A minibinder against a DUF371 domain-containing protein

The surface covered by this binder lay on a DUF371 domain-containing protein from a Theionarchaea archaeon. It comprised a helical stretch and nearby strand and loop residues, with hydrophobic side chains set among polar and charged ones. All structures and binding changes here were predicted by computation, and none was confirmed by measurement.

Target sequence: MLLTAYGHQNIRGTHSTTIEVTTEDYLTKRGNCIIGVRASHSLSDLRETLFLLKGSHIKVTFSIKGEKGNEEKDEVMGFVHPSLEFTDTRAIIIRKSSFLCPRTLLVQSTKGAVDLNRQLIEKMKNPHQKMVIEINAF

Starting binder, 64 residues: MRFRSLREIYAFIRRRARKYGVKPRRRLVIQLFRLLYRAQLRRSGLPVGPELAAGEREFRRILQ

Predicted complex (target, then binder):
């Protein structure tokens, strides 16, 4: 299951416990969990598929292509908690904690934003950089 | 999670759709099939692309 997002000059990717992707096109430097903007899909767009994945561990892969065939990738695993409703239309959040809210995709994740590949995060500071986000069973 | 047949994957999807009150639309069922079967093929060491395509063709016949 694939979605896309784009870079932004204010992406820092330094939050210790969360990773976030947003459908919105603005970002200040205070949004240090956000690693992509202008996402192609929200949680609400993925809701039916995510409901069928409830109670499972899944893997989310972030990947970008370099101009010379260089590729940056990272992945995070987490749990699709059975009580999640996937109703938010703006944010997709992956959390190390077990906190549940309408924006949450995964809890008990293996990584926060600070743990992601720094070369990937640096490339995401370019507003034209496209990132592919893949949700997988494993 | 390991499935012994494509029909077992279909049964799993139908059971979860019932459990969570999700209408099992054809497109959604095929999307879930691809997600689950790809993961199984990766563990098997088979060529994922061709095997997934062949498995999807057979799975679509099951849905008819």

At the start, the binder met the target through R16 and Y20 on its first helix, V22 in the following loop, and L28, Q31, L32, L35 and A39 on its second helix. A script chose the edits, all in the binder. Each mutant was made from the baseline, the best design so far, and compared with it.

Y20V was predicted to bind far more weakly than the baseline and was dropped. The tyrosine had rested against target F51 and K54, and the mutant could not be placed reliably on the target. Valine is shorter and a poorer helix former, either of which may have mattered.

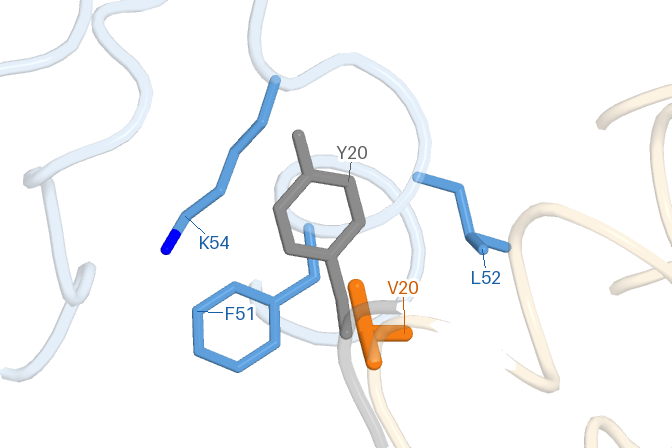
Y20V beside target F51, L52 and K54, with the old side chain gray, the new one orange and target residues blue. Throughout, dashed lines are the polar contacts of just the one model drawn; the text follows the consensus of the predictions, so the two can differ.

V22A/Q31R/R38K left the predicted binding advantage with the baseline. Binder V22 had contacted target E48, F51 and L52, binder Q31 had hydrogen-bonded to target T49, and binder R38 had grazed target E134 and N136. Lost packing or a lost hydrogen bond could have contributed, but no dependable complex emerged and the edits could not be separated.

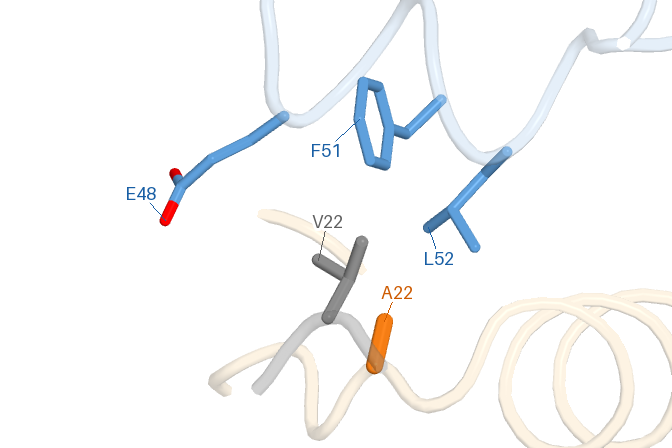
V22A with target E48, F51 and L52.

Grafting Y20I onto the baseline greatly loosened its modelled grip, and the edit was discarded. The binding mode was again uncertain. Isoleucine, like valine, branches next to the backbone, and the shared result suggested that hydrophobicity alone could not replace tyrosine against target F51 and K54.

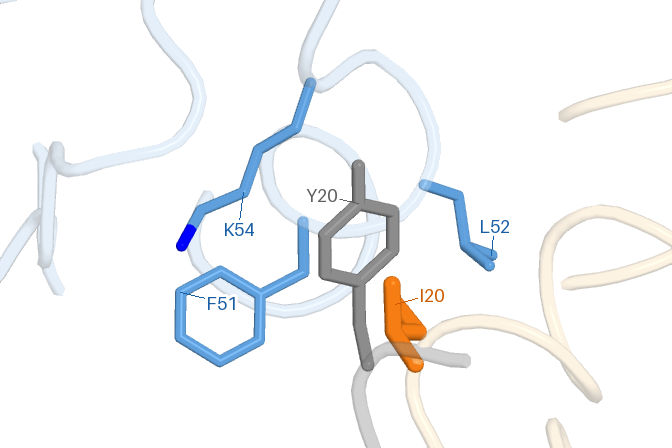
Y20I with target F51, L52 and K54.

The L32F mutant was judged far better in predicted binding and became the baseline. On the second helix, the phenylalanine lay against target T49, L52 and L53, just as the leucine had. Because the partners were unchanged, the likely gain was in fit, with a broad ring covering this largely nonpolar patch more fully.

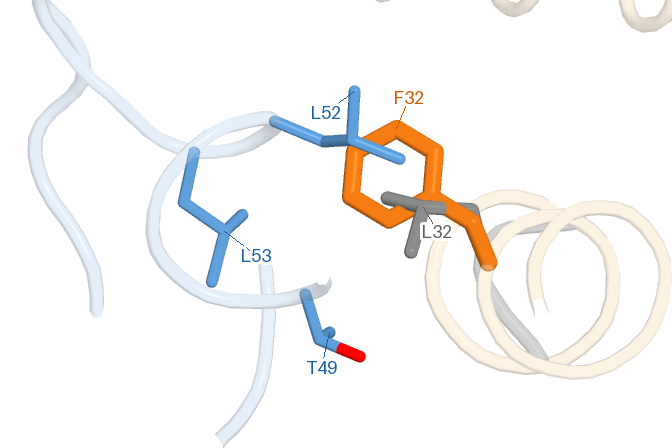
L32F with target T49, L52 and L53.

The R16Q substitution sharply reduced predicted affinity and was not adopted. Both arginine and glutamine donate hydrogen bonds, and from the first helix both reached the backbone of target L52 and K54 while leaning on L52. The edit removed a positive charge, but the contacts did not explain the loss.

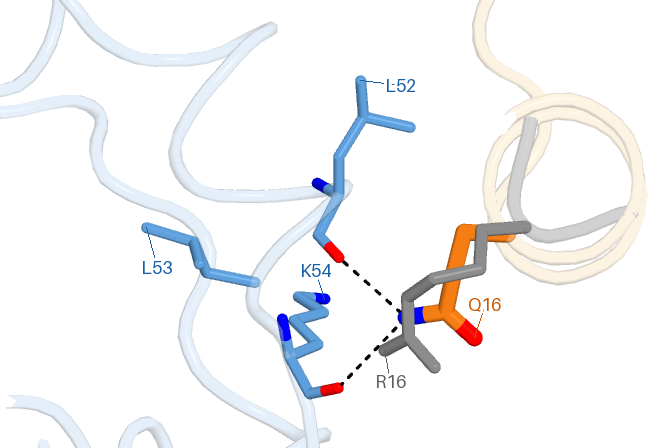
R16Q with target L52, L53 and K54.

L36E appeared highly detrimental to computed binding, so the baseline stood. This second-helix position only brushed target A137, before and after. Placing a carboxylate beside a nonpolar surface may have cost it some hydration without supplying a charged partner.

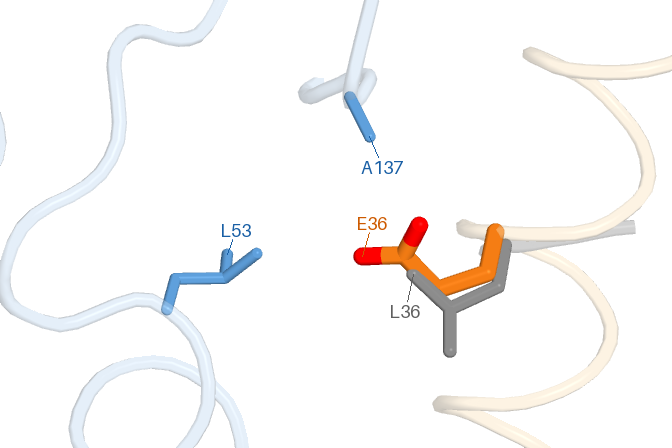
L36E with target L53 and A137.

F32R/L36F/R38F came out far weaker than the baseline in the prediction and was set aside. No trustworthy bound arrangement was found. Binder L36 and R38 had made only glancing contact, so suspicion fell on the charged arginine replacing the ring against target T49, L52 and L53, although that edit was not isolated.

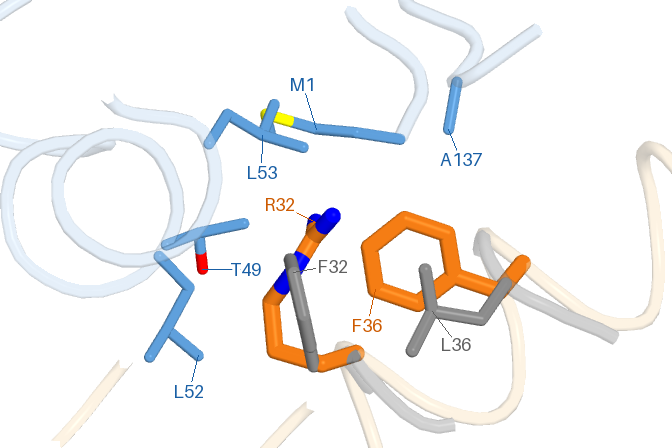
F32R and L36F with target M1, T49, L52, L53 and A137.

Against Q31Y, the baseline kept a large advantage in predicted binding. The glutamine on the second helix had hydrogen-bonded to target T49. A bulky, rigid tyrosine may have been unable to reproduce that geometry, though the mutant's placement was too uncertain to tell.

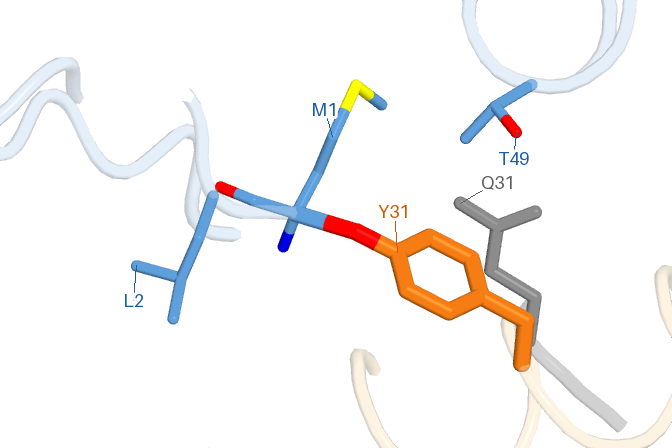
Q31Y with target M1, L2 and T49.

Introducing L28M greatly loosened the predicted grip, and leucine was retained. Early in the second helix, it had touched target E48, T49 and L52, whereas methionine reached only L52. Binder V22 also lost its contact with target L52. A new salt bridge from binder R38 to target E134 did not compensate, suggesting that the fit of the branched leucine mattered more.

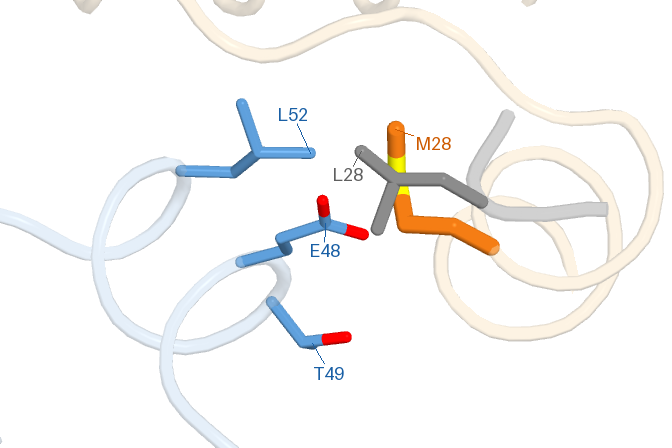
L28M with target E48, T49 and L52.

The R16W/F32Y/R38P mutant was rated far worse in computed binding and was rejected. It had no reliable docked structure, and each edit carried a plausible cost. Tryptophan could have disrupted the bonds to the backbone of target L52 and K54, tyrosine brought a hydroxyl toward the target's leucines, and proline tends to break helices.

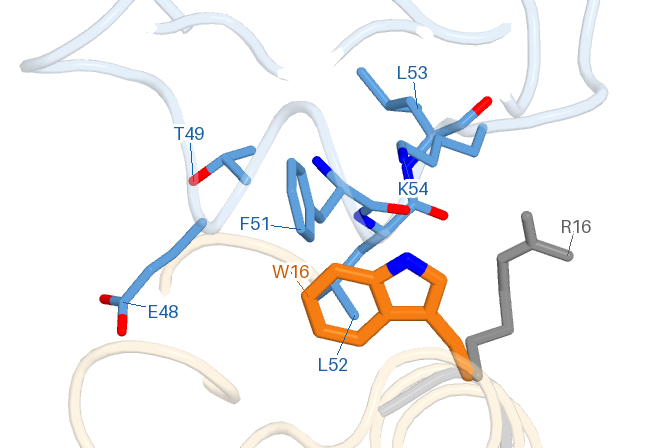
R16W, laid onto the earlier design's pose, with target E48, T49, F51, L52, L53 and K54.

The F12Y/R16Q/R27K substitutions enhanced predicted affinity and joined L32F in the baseline. Binder positions 12 and 27, on the first and second helices, made no lasting target contact before or after. Binder Q16 kept the backbone bonds to target L52 and K54, while binder V22 lost contact with target E48. These contacts did not account for the gain. R16Q alone had fared much worse, so one or both companion edits apparently made the difference, perhaps through the binder's own fold.

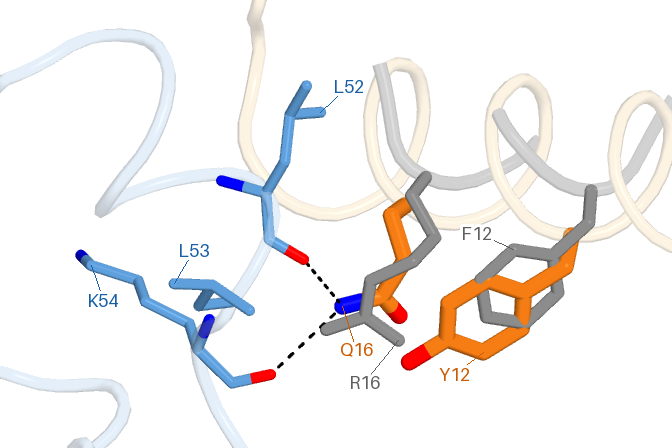
R16Q and F12Y with target L52, L53 and K54.

E8D/Q16R/F32A appeared strongly detrimental to modelled binding and was not kept. Binder position 8 still had no steady target contact, and arginine at 16 made the same contacts as glutamine. Alanine at 32, however, merely skimmed target L52, where the ring had covered T49, L52 and L53. Elsewhere, binder Y20, V22 and Q31 gained contacts with target F51, E48 and T49, respectively, while binder V22 and L35 lost target L52 and A137. The missing ring was the likeliest cause, though F32A was not tested alone.

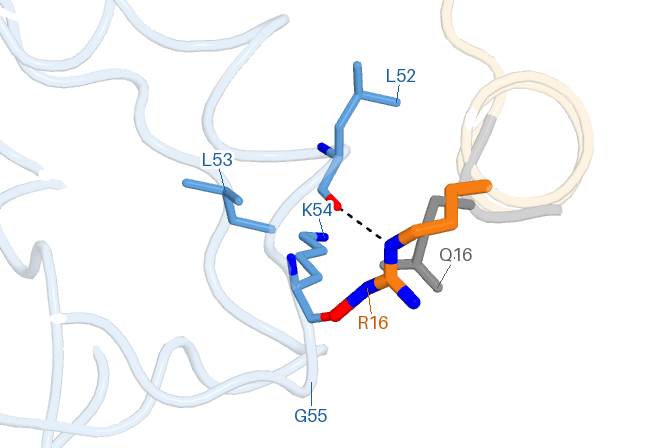
Q16R with target L52, L53, K54 and G55.

Y20N was computed to bind more weakly than the baseline, so tyrosine stayed. In this baseline it lay against target K54. Asparagine touched target F51 and K54 and hydrogen-bonded to the F51 backbone, but binder F32 lost contact with target T49. An added hydrogen bond need not be a net gain, and here it may not have repaid the loss of the aromatic ring.

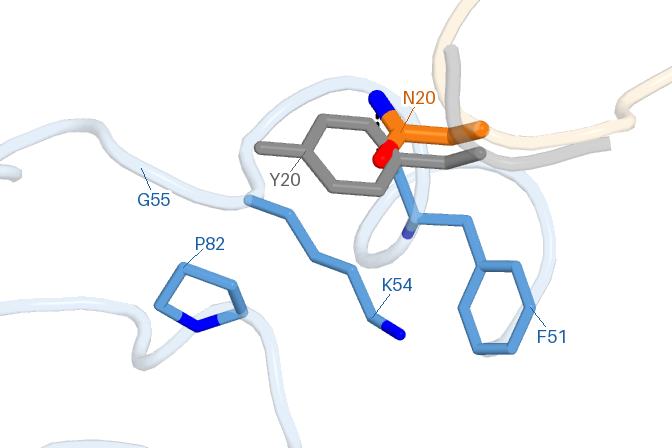
Y20N with target F51, K54, G55 and P82.

With R42N, the predicted binding advantage went to the baseline by a wide margin. From the second helix, the arginine had formed a salt bridge with target E134 and a hydrogen bond with target N136. The shorter, neutral asparagine held no steady contact, and binder F32 again lost target T49. Reach and positive charge probably both served to engage this strand.

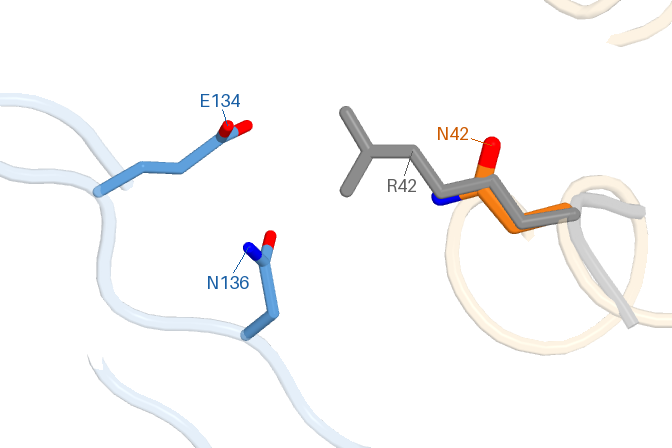
R42N with target E134 and N136.

Grafting R25E/L28M/L35N onto the baseline severely loosened its expected grip, and the mutant was dropped without a credible bound structure. Binder R25, in the loop, had formed a salt bridge with target E48, which glutamate would tend to repel. Binder L35 had lain against target L53 and A137, poor partners for asparagine. L28M had already fared badly alone, so all three edits may have contributed.

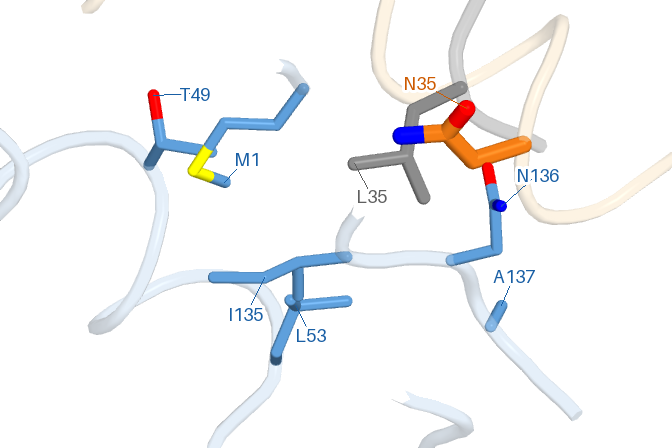
L35N with target M1, T49, L53, I135, N136 and A137.

The Q16H/L35Q/R43Y mutant was judged far worse in predicted binding and was discarded. Its position on the target was unresolved. Histidine may have missed the backbone of target L52 and K54, while glutamine put a polar group where leucine had met target L53 and A137. Binder R43 had only grazed target F138, making its edit a less obvious suspect.

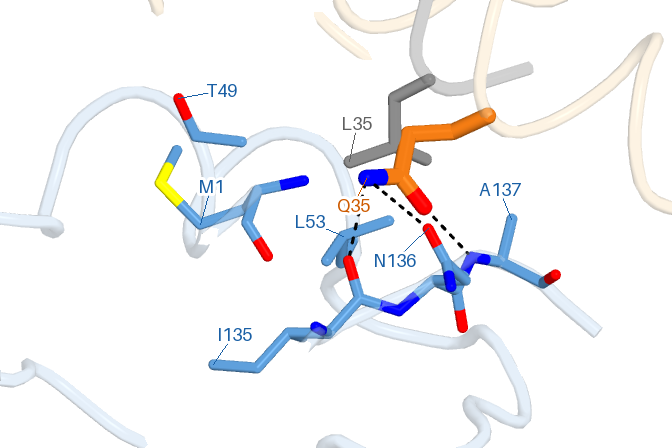
L35Q with target M1, T49, L53, I135, N136 and A137.

The L28Y/L35Y/R42H substitutions greatly reduced computed affinity, leaving the baseline in place. No convincing complex was obtained. Tyrosines may have been too bulky where binder L28 had met target E48 and L52 and binder L35 had met target L53 and A137. Histidine, short and mostly neutral, was also unlikely to preserve the salt bridge to target E134.

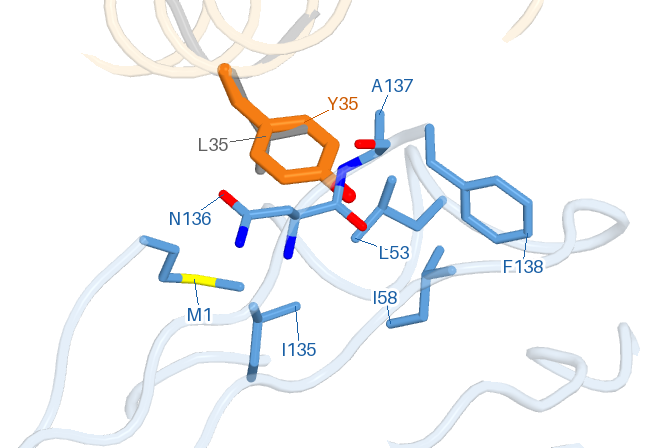
L35Y, laid onto the earlier design's pose, with target residues including L53, N136 and A137.

L28Y/F32W/R42Q appeared very detrimental to predicted binding and was rejected. With no reliable placement, the cause remained open. Larger rings at binder positions 28 and 32, a helical turn apart, may have crowded target L52, while glutamine removed the charge that had paired with target E134.

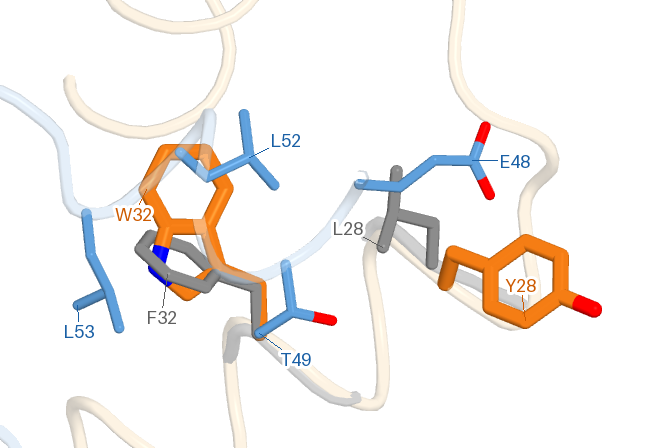
F32W and L28Y, laid onto the earlier design's pose, with target E48, T49, L52 and L53.

The best design overall carried F12Y/R16Q/R27K/L32F. It was predicted to bind far better than the start, and its interface was modelled with confidence.

Final binder: MRFRSLREIYAYIRRQARKYGVKPRRKLVIQFFRLLYRAQLRRSGLPVGPELAAGEREFRRILQ

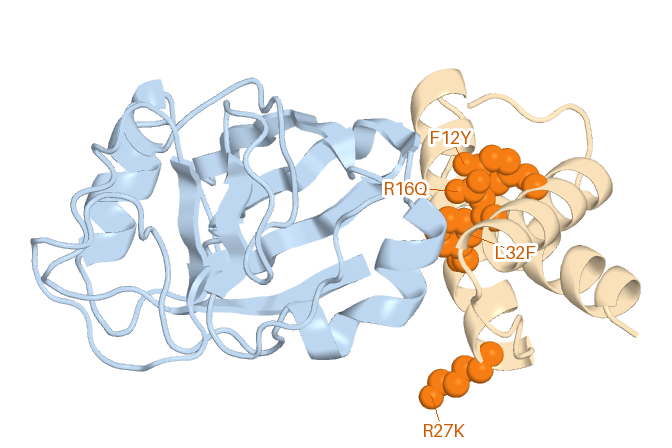
The whole final complex, with the target pale blue, the binder pale orange and side chains that differ from the start as orange spheres.

For this target, the predictions favored a hydrophobic helix face laid across target L52 and L53. Phenylalanine at binder position 32 gave the clearest gain. It was flanked by binder L28 against target E48 and L52 and binder L35 against target L53 and A137, with the small binder A39 also meeting A137. Nearby, the favored binder kept an aromatic Y20 against target K54, V22 against target F51 and L52, and glutamine at 31.

Polar contacts bordered that face. Binder position 16 supplied a hydrogen-bond donor to the backbone of target L52 and K54, with glutamine favored only alongside F12Y/R27K. Binder R42 paired with target E134 and binder R25 with target E48, though only R42 was tested alone. The predictions argued against replacing the ring at binder position 20 with smaller side chains, and against methionine at 28, tyrosine at 31, glutamate at 36 and a short neutral residue at 42. Less directly, from combined edits, they also disfavored a tiny, charged or larger residue at 32 and a polar or bulky one at 35.